# Side-chain changes in a minibinder against a YdhG-like protein

Target, a YdhG-like domain-containing protein from Bacteroidota: MPSKKPANIDEYIADFPAETQALLEQMRATIKNAVPDAHETISYGMPAFKLNSVSIWFAAYKKHIGLYPMYGMDKFKDEMEQYRGKGTKDTLQFTYDKPLPLELIAKIVKYKMEKGQS

Starting minibinder, 74 residues: MEKLIATRELKSKKSGKTATAEIFYDEKTNITRARLRYRDKKGELQEYEMEIPGVSEDIINFLYDLSKIYLEDD

The predicted pose of the binder on its target:
Amino acid sequence: MPSKKPANIDEYIADFPAETQALLEQMRATIKNAVPDAHETISYGMPAFKLNSVSIWFAAYKKHIGLYPMYGMDKFKDEMEQYRGKGTKDTLQFTYDKPLPLELIAKIVKYKMEKGQS
Amino acid sequence: MEKLIATRELKSKKSGKTATAEIFYDEKTNITRARLRYRDKKGELQEYEMEIPGVSEDIINFLYDLSKIYLEDD
């Protein structure tokens, strides 16, 4: 089986078409810049950033990039609503027909990982 | 038409509440979905659903971990 279990985020990204690779690199860089102390790794076969006991994951799928977990984010509810799948409380889905909302992603990831420290 | 493919009993370390995470897979859409149901402190039924494209042991275990995180959140 081709690299369904990548050893690192570079290997994960390499298996995708170039356009998807660019989006995954944007997501990766945005998270890294927002939370520079977070450790980048692979978890459950997908990219993850971890800081102490808090983890976030992202992955590319056929129609979107998903960002997990994203529940309990009432502060950003209005901004996040357009990226929720139907009935999804724990996921943001960024479809490929639009650019990634990098400023929003930075804000929510920073909030989630820094709030989990206190 | 989705089918139930796995379940796990979860217990909150914080509150001691238990819940069953149910994992469904729909072959038509290739989406795996978790459903978590429990009664809150007021006795009201809470129901949460999480989904991810694809199916694998990693996906199932991921959804269990997410369900557990959600159950621990108050």

The site was rich in aromatic side chains, with target W57, Y61 and Y68 on strands and Y44 and Y71 in loops. The binder met it with strand 4 (M50, I52, P53) and helix 1 (D58 to D73), where F62 lay against target Y44, M46, W57 and Y68. All structures and binding effects here were computed, not measured, and may be mistaken. The starting design served as the current lead until a mutant outranked it.

## 1. P53K+D58Y

P53K+D58Y was predicted to be severely damaging. Binder P53, on strand 4, had rested against target Y61 and H64, while D58, on helix 1, had formed a salt bridge with target K5 and touched Y44. The mutant could not be placed reliably. Tyrosine lacks the charge for that bridge and lysine lacks proline's rigid ring, so either change could have been responsible.

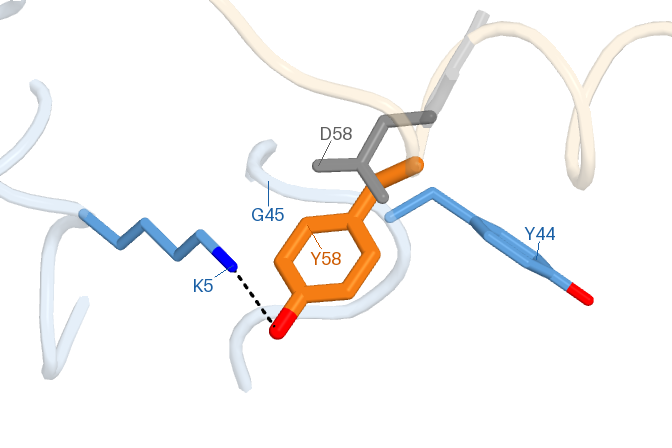
D58Y near target K5, Y44 and G45, with the old side chain gray, the new one orange and target residues blue. Throughout, dashed lines are the polar contacts of just the one model drawn; the text counts only contacts that most of the models share.

## 2. E51A+Y70V

With E51A+Y70V, predicted affinity rose. On strand 4, E51 had only grazed the target, whereas A51 packed against target T88 and hydrogen-bonded through its backbone to Y68, T88 and T91. Nearby, binder E47 and E49 gained backbone hydrogen bonds to target K89 and D90 respectively, and binder Y48 reached target Y71.

On the helix, V70 kept the tyrosine's contact with target Y71, though D58 lost its packing on target Y44. Removing the long glutamate may have let the strand settle against the target loop, but the changes were not tested separately. This mutant became the current lead.

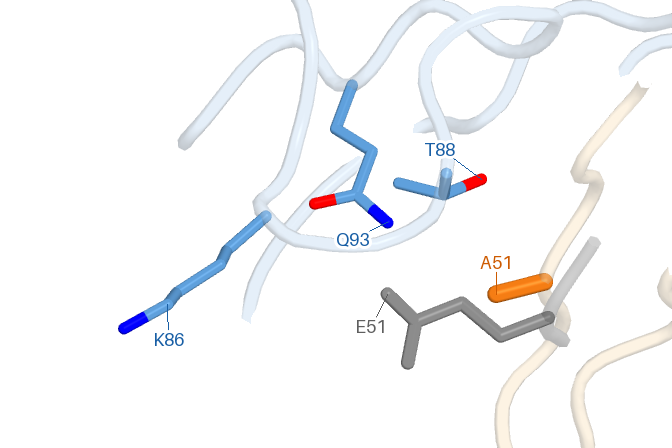
E51A beside target K86, T88 and Q93.

## 3. R33A+E47F

Predicted affinity fell sharply for R33A+E47F, and no trustworthy pose emerged. Binder R33, on strand 3, had touched target G87, and the backbone of E47 had bonded to target K89. Phenylalanine could in principle make the same backbone bond, so the loss may instead have reflected the removal of charged side chains beside this polar loop.

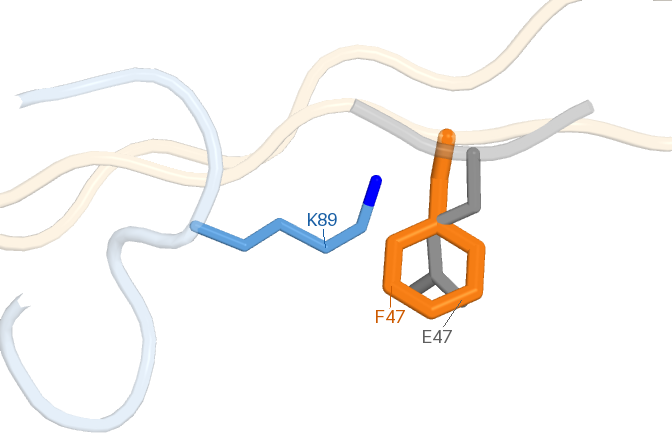
E47F near target K89, laid onto the earlier design's pose.

## 4. I52M+P53I

The neighbouring changes I52M+P53I were predicted to be highly damaging. Binder I52 had sat against target Y61 and Y68, and P53 against Y61 and H64. Although both replacements were hydrophobic, the model found no dependable arrangement. Shape and stiffness may have mattered here, since methionine is more flexible than isoleucine and the proline had constrained the backbone.

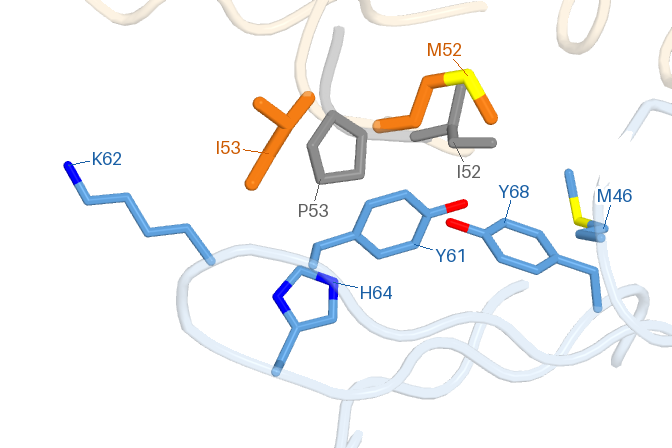
P53I and I52M with target M46, Y61, K62, H64 and Y68, laid onto the earlier design's pose.

## 5. M50S+P53F

M50S+P53F brought a steep fall in predicted affinity and left the binding mode uncertain. Serine offered little of the surface with which binder M50 had contacted target D90. Phenylalanine put a large ring where the compact P53 had met target Y61 and H64. Lost packing and crowding were both plausible causes.

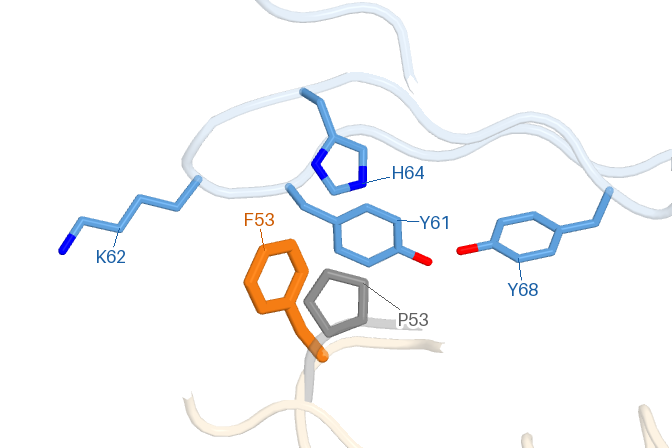
P53F among target Y61, K62, H64 and Y68, laid onto the earlier design's pose.

## 6. M50L+S67A

Predicted affinity fell with M50L+S67A. Binder L50 touched target Y68 in place of D90, and binder L66 lost its own contact with Y68. Helix position 67 made no lasting target contact as serine or alanine. Leucine thus seemed to trade contacts without extending the interface, although an indirect effect of S67A remained possible.

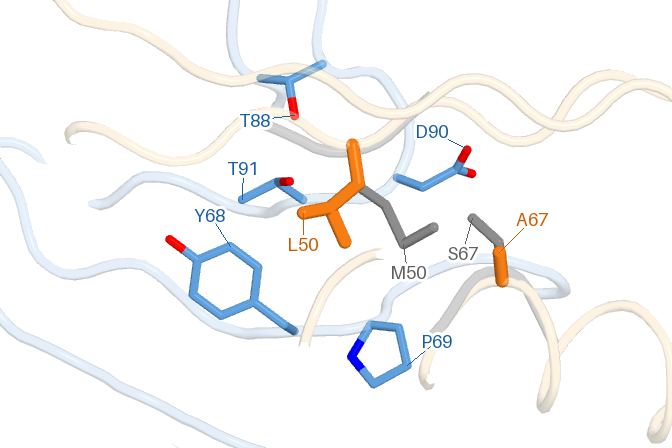
M50L and S67A, shown with target Y68, P69, T88, D90 and T91.

## 7. I31T+M50I+Y64F

The combination I31T+M50I+Y64F was predicted to be advantageous. Binder I50 kept methionine's contact with target D90 and added Y68, P69 and T91. Isoleucine branches close to the backbone and suits a strand, which may have let it fill this space better than methionine or leucine.

Binder positions 31 (strand 3) and 64 (helix 1) had no steady target contact before or after, but could have acted through the fold. The gain came despite the loss of the A51 bond to target Y68, the P53 contact with target H64 and the L66 contact with target Y68. All three changes were carried into the current lead.

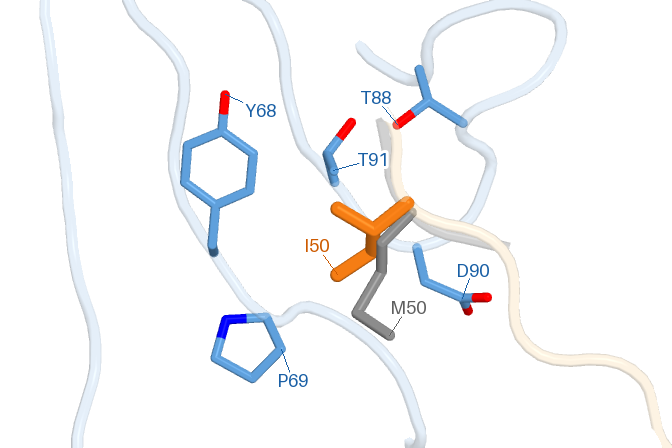
M50I among target Y68, P69, T88, D90 and T91.

## 8. Y48F+I50P+A51E

For Y48F+I50P+A51E, the predicted damage was severe, with no credible pose. Binder Y48 had lain against target Y71 and D90, I50 against Y68, P69, D90 and T91, and A51 against T88. Proline removes a backbone NH and tends to break strands, while glutamate restored bulk beside the target loop. Either could have unseated strand 4, and the missing hydroxyl at 48 may have contributed.

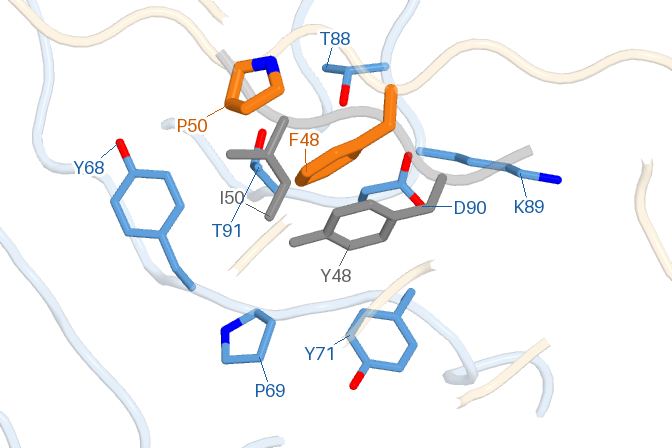
I50P and Y48F with target Y68, P69, Y71, T88, K89, D90 and T91.

## 9. A34G+L66T

A34G+L66T raised predicted affinity. On the helix, T66 kept leucine's contact with target W57 but gave up P69, which binder Y48 now reached. The side chain of binder E49 gained a hydrogen bond to the backbone of target T88, while I50 lost target T91.

The smaller threonine may have made room for strand 4 to adjust. Position 34, on strand 3, had no persistent target contact either way, and its share of the gain was unknown. The mutant took over as the current lead.

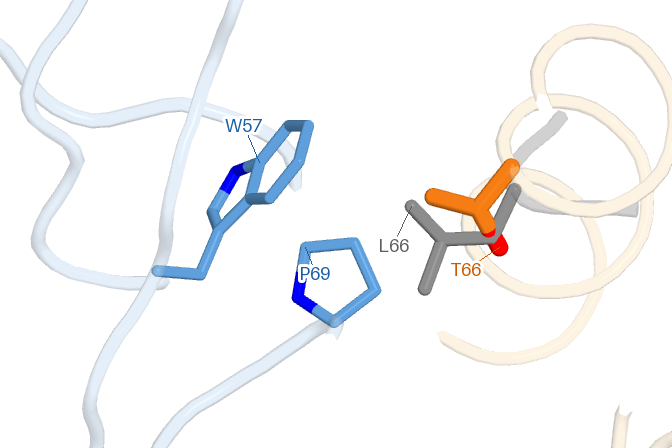
L66T beside target W57 and P69.

## 10. D58L+F62R

D58L+F62R was predicted to be very damaging, and the complex could not be modelled with confidence. Leucine could not replace the salt bridge from binder D58 to target K5. Arginine brought a charge to the spot where binder F62 had nestled among target Y44, M46, W57 and Y68, probably a poor match for that largely nonpolar pocket.

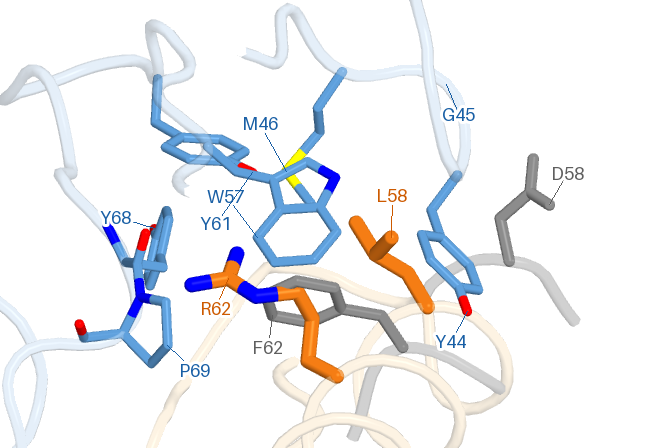
D58L and F62R with target Y44, G45, M46, W57, Y61, Y68 and P69, laid onto the earlier design's pose.

## 11. I52L+D58S+N61V

A large drop in predicted affinity followed I52L+D58S+N61V, which had no reliable placement. Leucine altered the branching that binder I52 had presented to target Y61 and Y68. Serine removed the charge facing target K5, and valine replaced the N61 amide that had rested on target Y44. The loss again fitted a need for an acid at 58, without proving it.

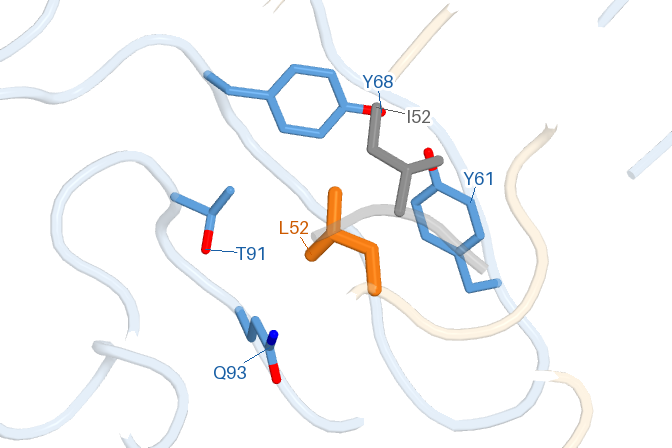
I52L near target Y61, Y68, T91 and Q93.

## 12. P53L+N61Q+I69V

With P53L+N61Q+I69V, predicted affinity fell. Binder L53 kept target Y61 and added H64, Q61 still touched target Y44, and V69, like I69, only brushed target Y71. Binder A51 and I52 also gained contacts. However, binder E49 lost its packing on target G87 and its hydrogen bonds to the backbones of T88 and K89. That looser hold on the loop may have outweighed the gains.

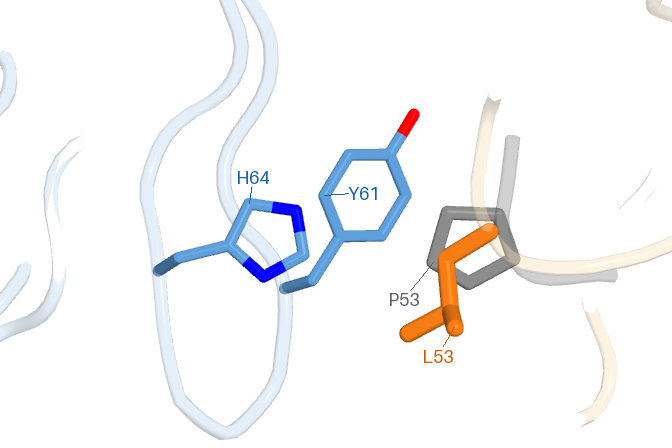
P53L next to target Y61 and H64.

## 13. A51E+D58Y+S67G

The mutant A51E+D58Y+S67G was predicted to be severely damaging and yielded no convincing pose. Glutamate returned where the backbone of binder A51 had bonded to target T88, and tyrosine removed the charge paired with target K5. Binder S67 had made no steady target contact, but glycine there could have weakened the helix.

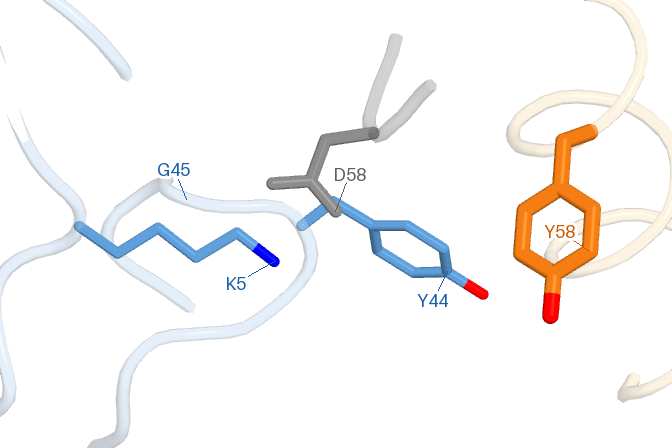
D58Y with target K5, Y44 and G45, laid onto the earlier design's pose.

## 14. F62L+D65Y

F62L+D65Y lowered predicted affinity. Binder L62 reached the same target residues as phenylalanine, though without an aromatic face. Y65 packed against target Y44 and W57 but lacked the hydrogen bond that D65 had made to Y44. Binder I50 and A51 gained contacts with target T91, while E49 again lost its bonds to target T88 and K89. The added packing apparently did not make up for the lost ring and polar contacts.

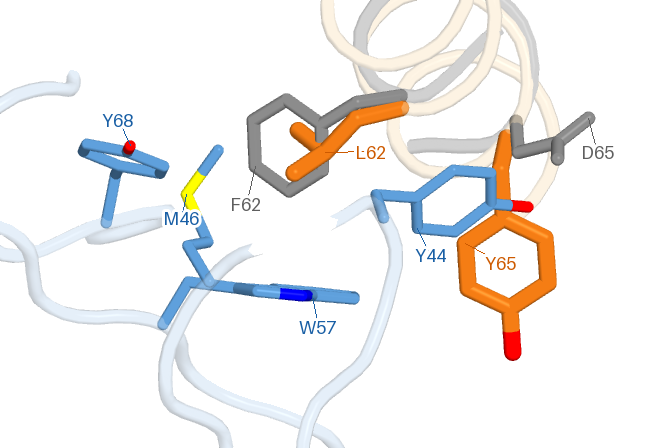
F62L and D65Y against target Y44, M46, W57 and Y68.

## 15. Y48R+D73E

Predicted affinity dropped steeply with Y48R+D73E. Binder R48 retained target Y71 and D90 but lost P69. At the end of the helix, D73 had packed against and hydrogen-bonded to target Y71, whereas E73 made no stable contact, perhaps because its longer chain misplaced the carboxylate. Binder E47 and E49 also lost hydrogen bonds to the target loop, despite new packing by I50 and A51.

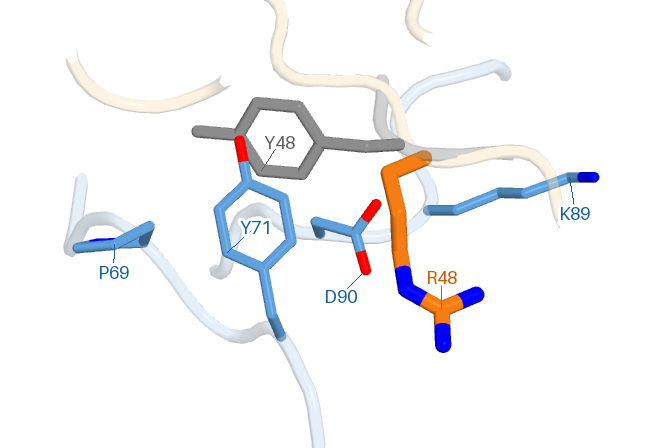
Y48R near target P69, Y71, K89 and D90.

## 16. I50P+P53K

I50P+P53K was predicted to do heavy damage, and the binder shifted on the target. Whereas I50 had packed against target Y68, P69 and D90, P50 only skimmed D90 and T91. Binder K53 touched target Y61 and H64, but E49 lost its hold on target G87 and T88. As in mutant 8, proline at 50 may have distorted the strand.

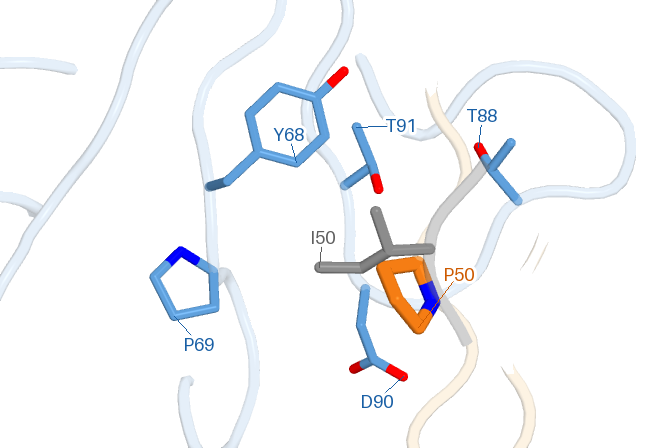
I50P with target Y68, P69, T88, D90 and T91.

## 17. Y48F+P53T+N61Q

For Y48F+P53T+N61Q, predicted affinity fell. Each new side chain kept its predecessor's target partners: F48 met P69, Y71 and D90, T53 met Y61, and Q61 met Y44. Binder E49 lost G87, its backbone bond to K89 and its side-chain bond to T88 on the target, although E49 and A51 formed other bonds to that loop. These contacts did not clearly explain the decline.

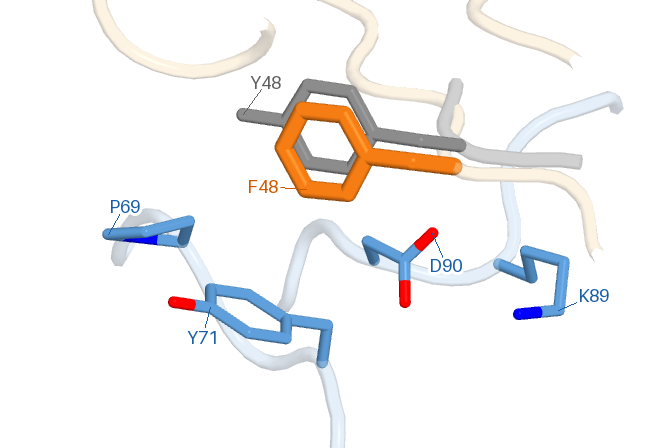
Y48F beside target P69, Y71, K89 and D90.

## 18. F62Y+T66V

Though chemically modest, F62Y+T66V was predicted to be strongly damaging. Binder Y62 kept target Y44, M46 and W57 but lost Y68, and V66 touched target P69 instead of W57. Binder Y48 lost P69, and E49 lost its bonds to target T88 and K89. The added hydroxyl may have fitted the pocket poorly, or valine may have displaced Y48 from P69.

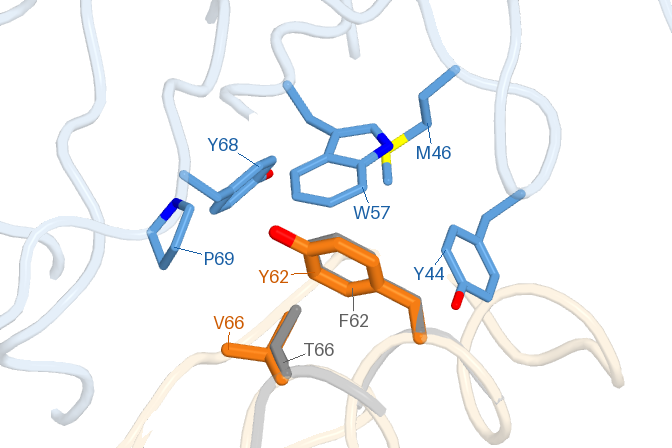
F62Y and T66V among target Y44, M46, W57, Y68 and P69.

## 19. Y48F+F62S

Y48F+F62S caused a large fall in predicted affinity. Binder F48 kept the tyrosine's partners, but S62 touched only target Y44, giving up M46, W57 and Y68. Binder E49 and A51 lost hydrogen bonds to target T88, though A51 gained one to T91. The vacated pocket was the likelier cause, since Y48F had accompanied a smaller loss in mutant 17.

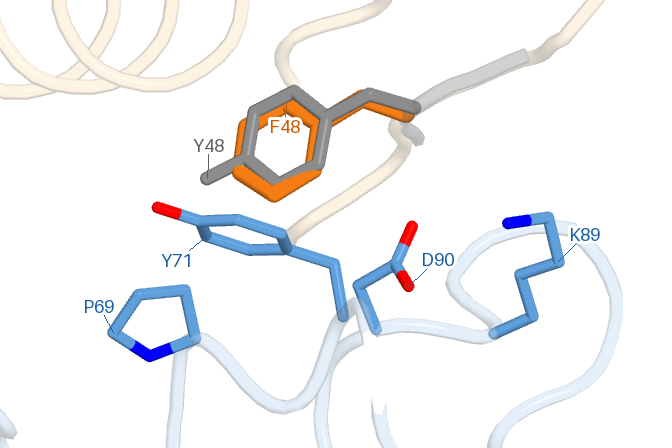
Y48F with target P69, Y71, K89 and D90.

## The best design and what the target favors

The best design was mutant 9, carrying I31T+A34G+M50I+E51A+Y64F+L66T+Y70V. Its interface was modelled with confidence, and its predicted affinity was far above that of the starting design.

Final sequence: MEKLIATRELKSKKSGKTATAEIFYDEKTNTTRGRLRYRDKKGELQEYEIAIPGVSEDIINFLFDTSKIVLEDD

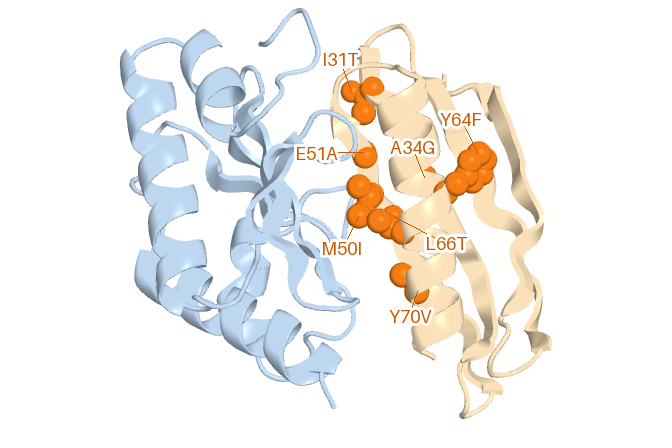
The final complex, with the target pale blue, the binder pale orange and side chains that differ from the start as orange spheres.

Because every mutant combined changes, the preferences at single positions remained inferences. On strand 4, the predictions favored backbone hydrogen bonds from binder E47, E49 and A51 to the target loop at T88 to D90, with E49 adding a side-chain bond. They favored tyrosine at 48 against target P69 and Y71, a β-branched isoleucine at 50, a small residue at 51, and isoleucine and proline at 52 and 53 against target Y61.

On helix 1, they favored phenylalanine at 62 in the pocket of target Y44, M46, W57 and Y68, with compact side chains at 66 and 70. Short polar residues completed the interface: binder D58 paired with target K5, N61 and D65 met Y44, and D73 bonded to Y71.

The predictions argued against proline at 50, glutamate at 51, replacing P53, removing the charge at 58, and putting a smaller, charged or hydroxyl-bearing residue at 62. Extra packing did not rescue any mutant that also loosened the hold of binder E49 on the target loop.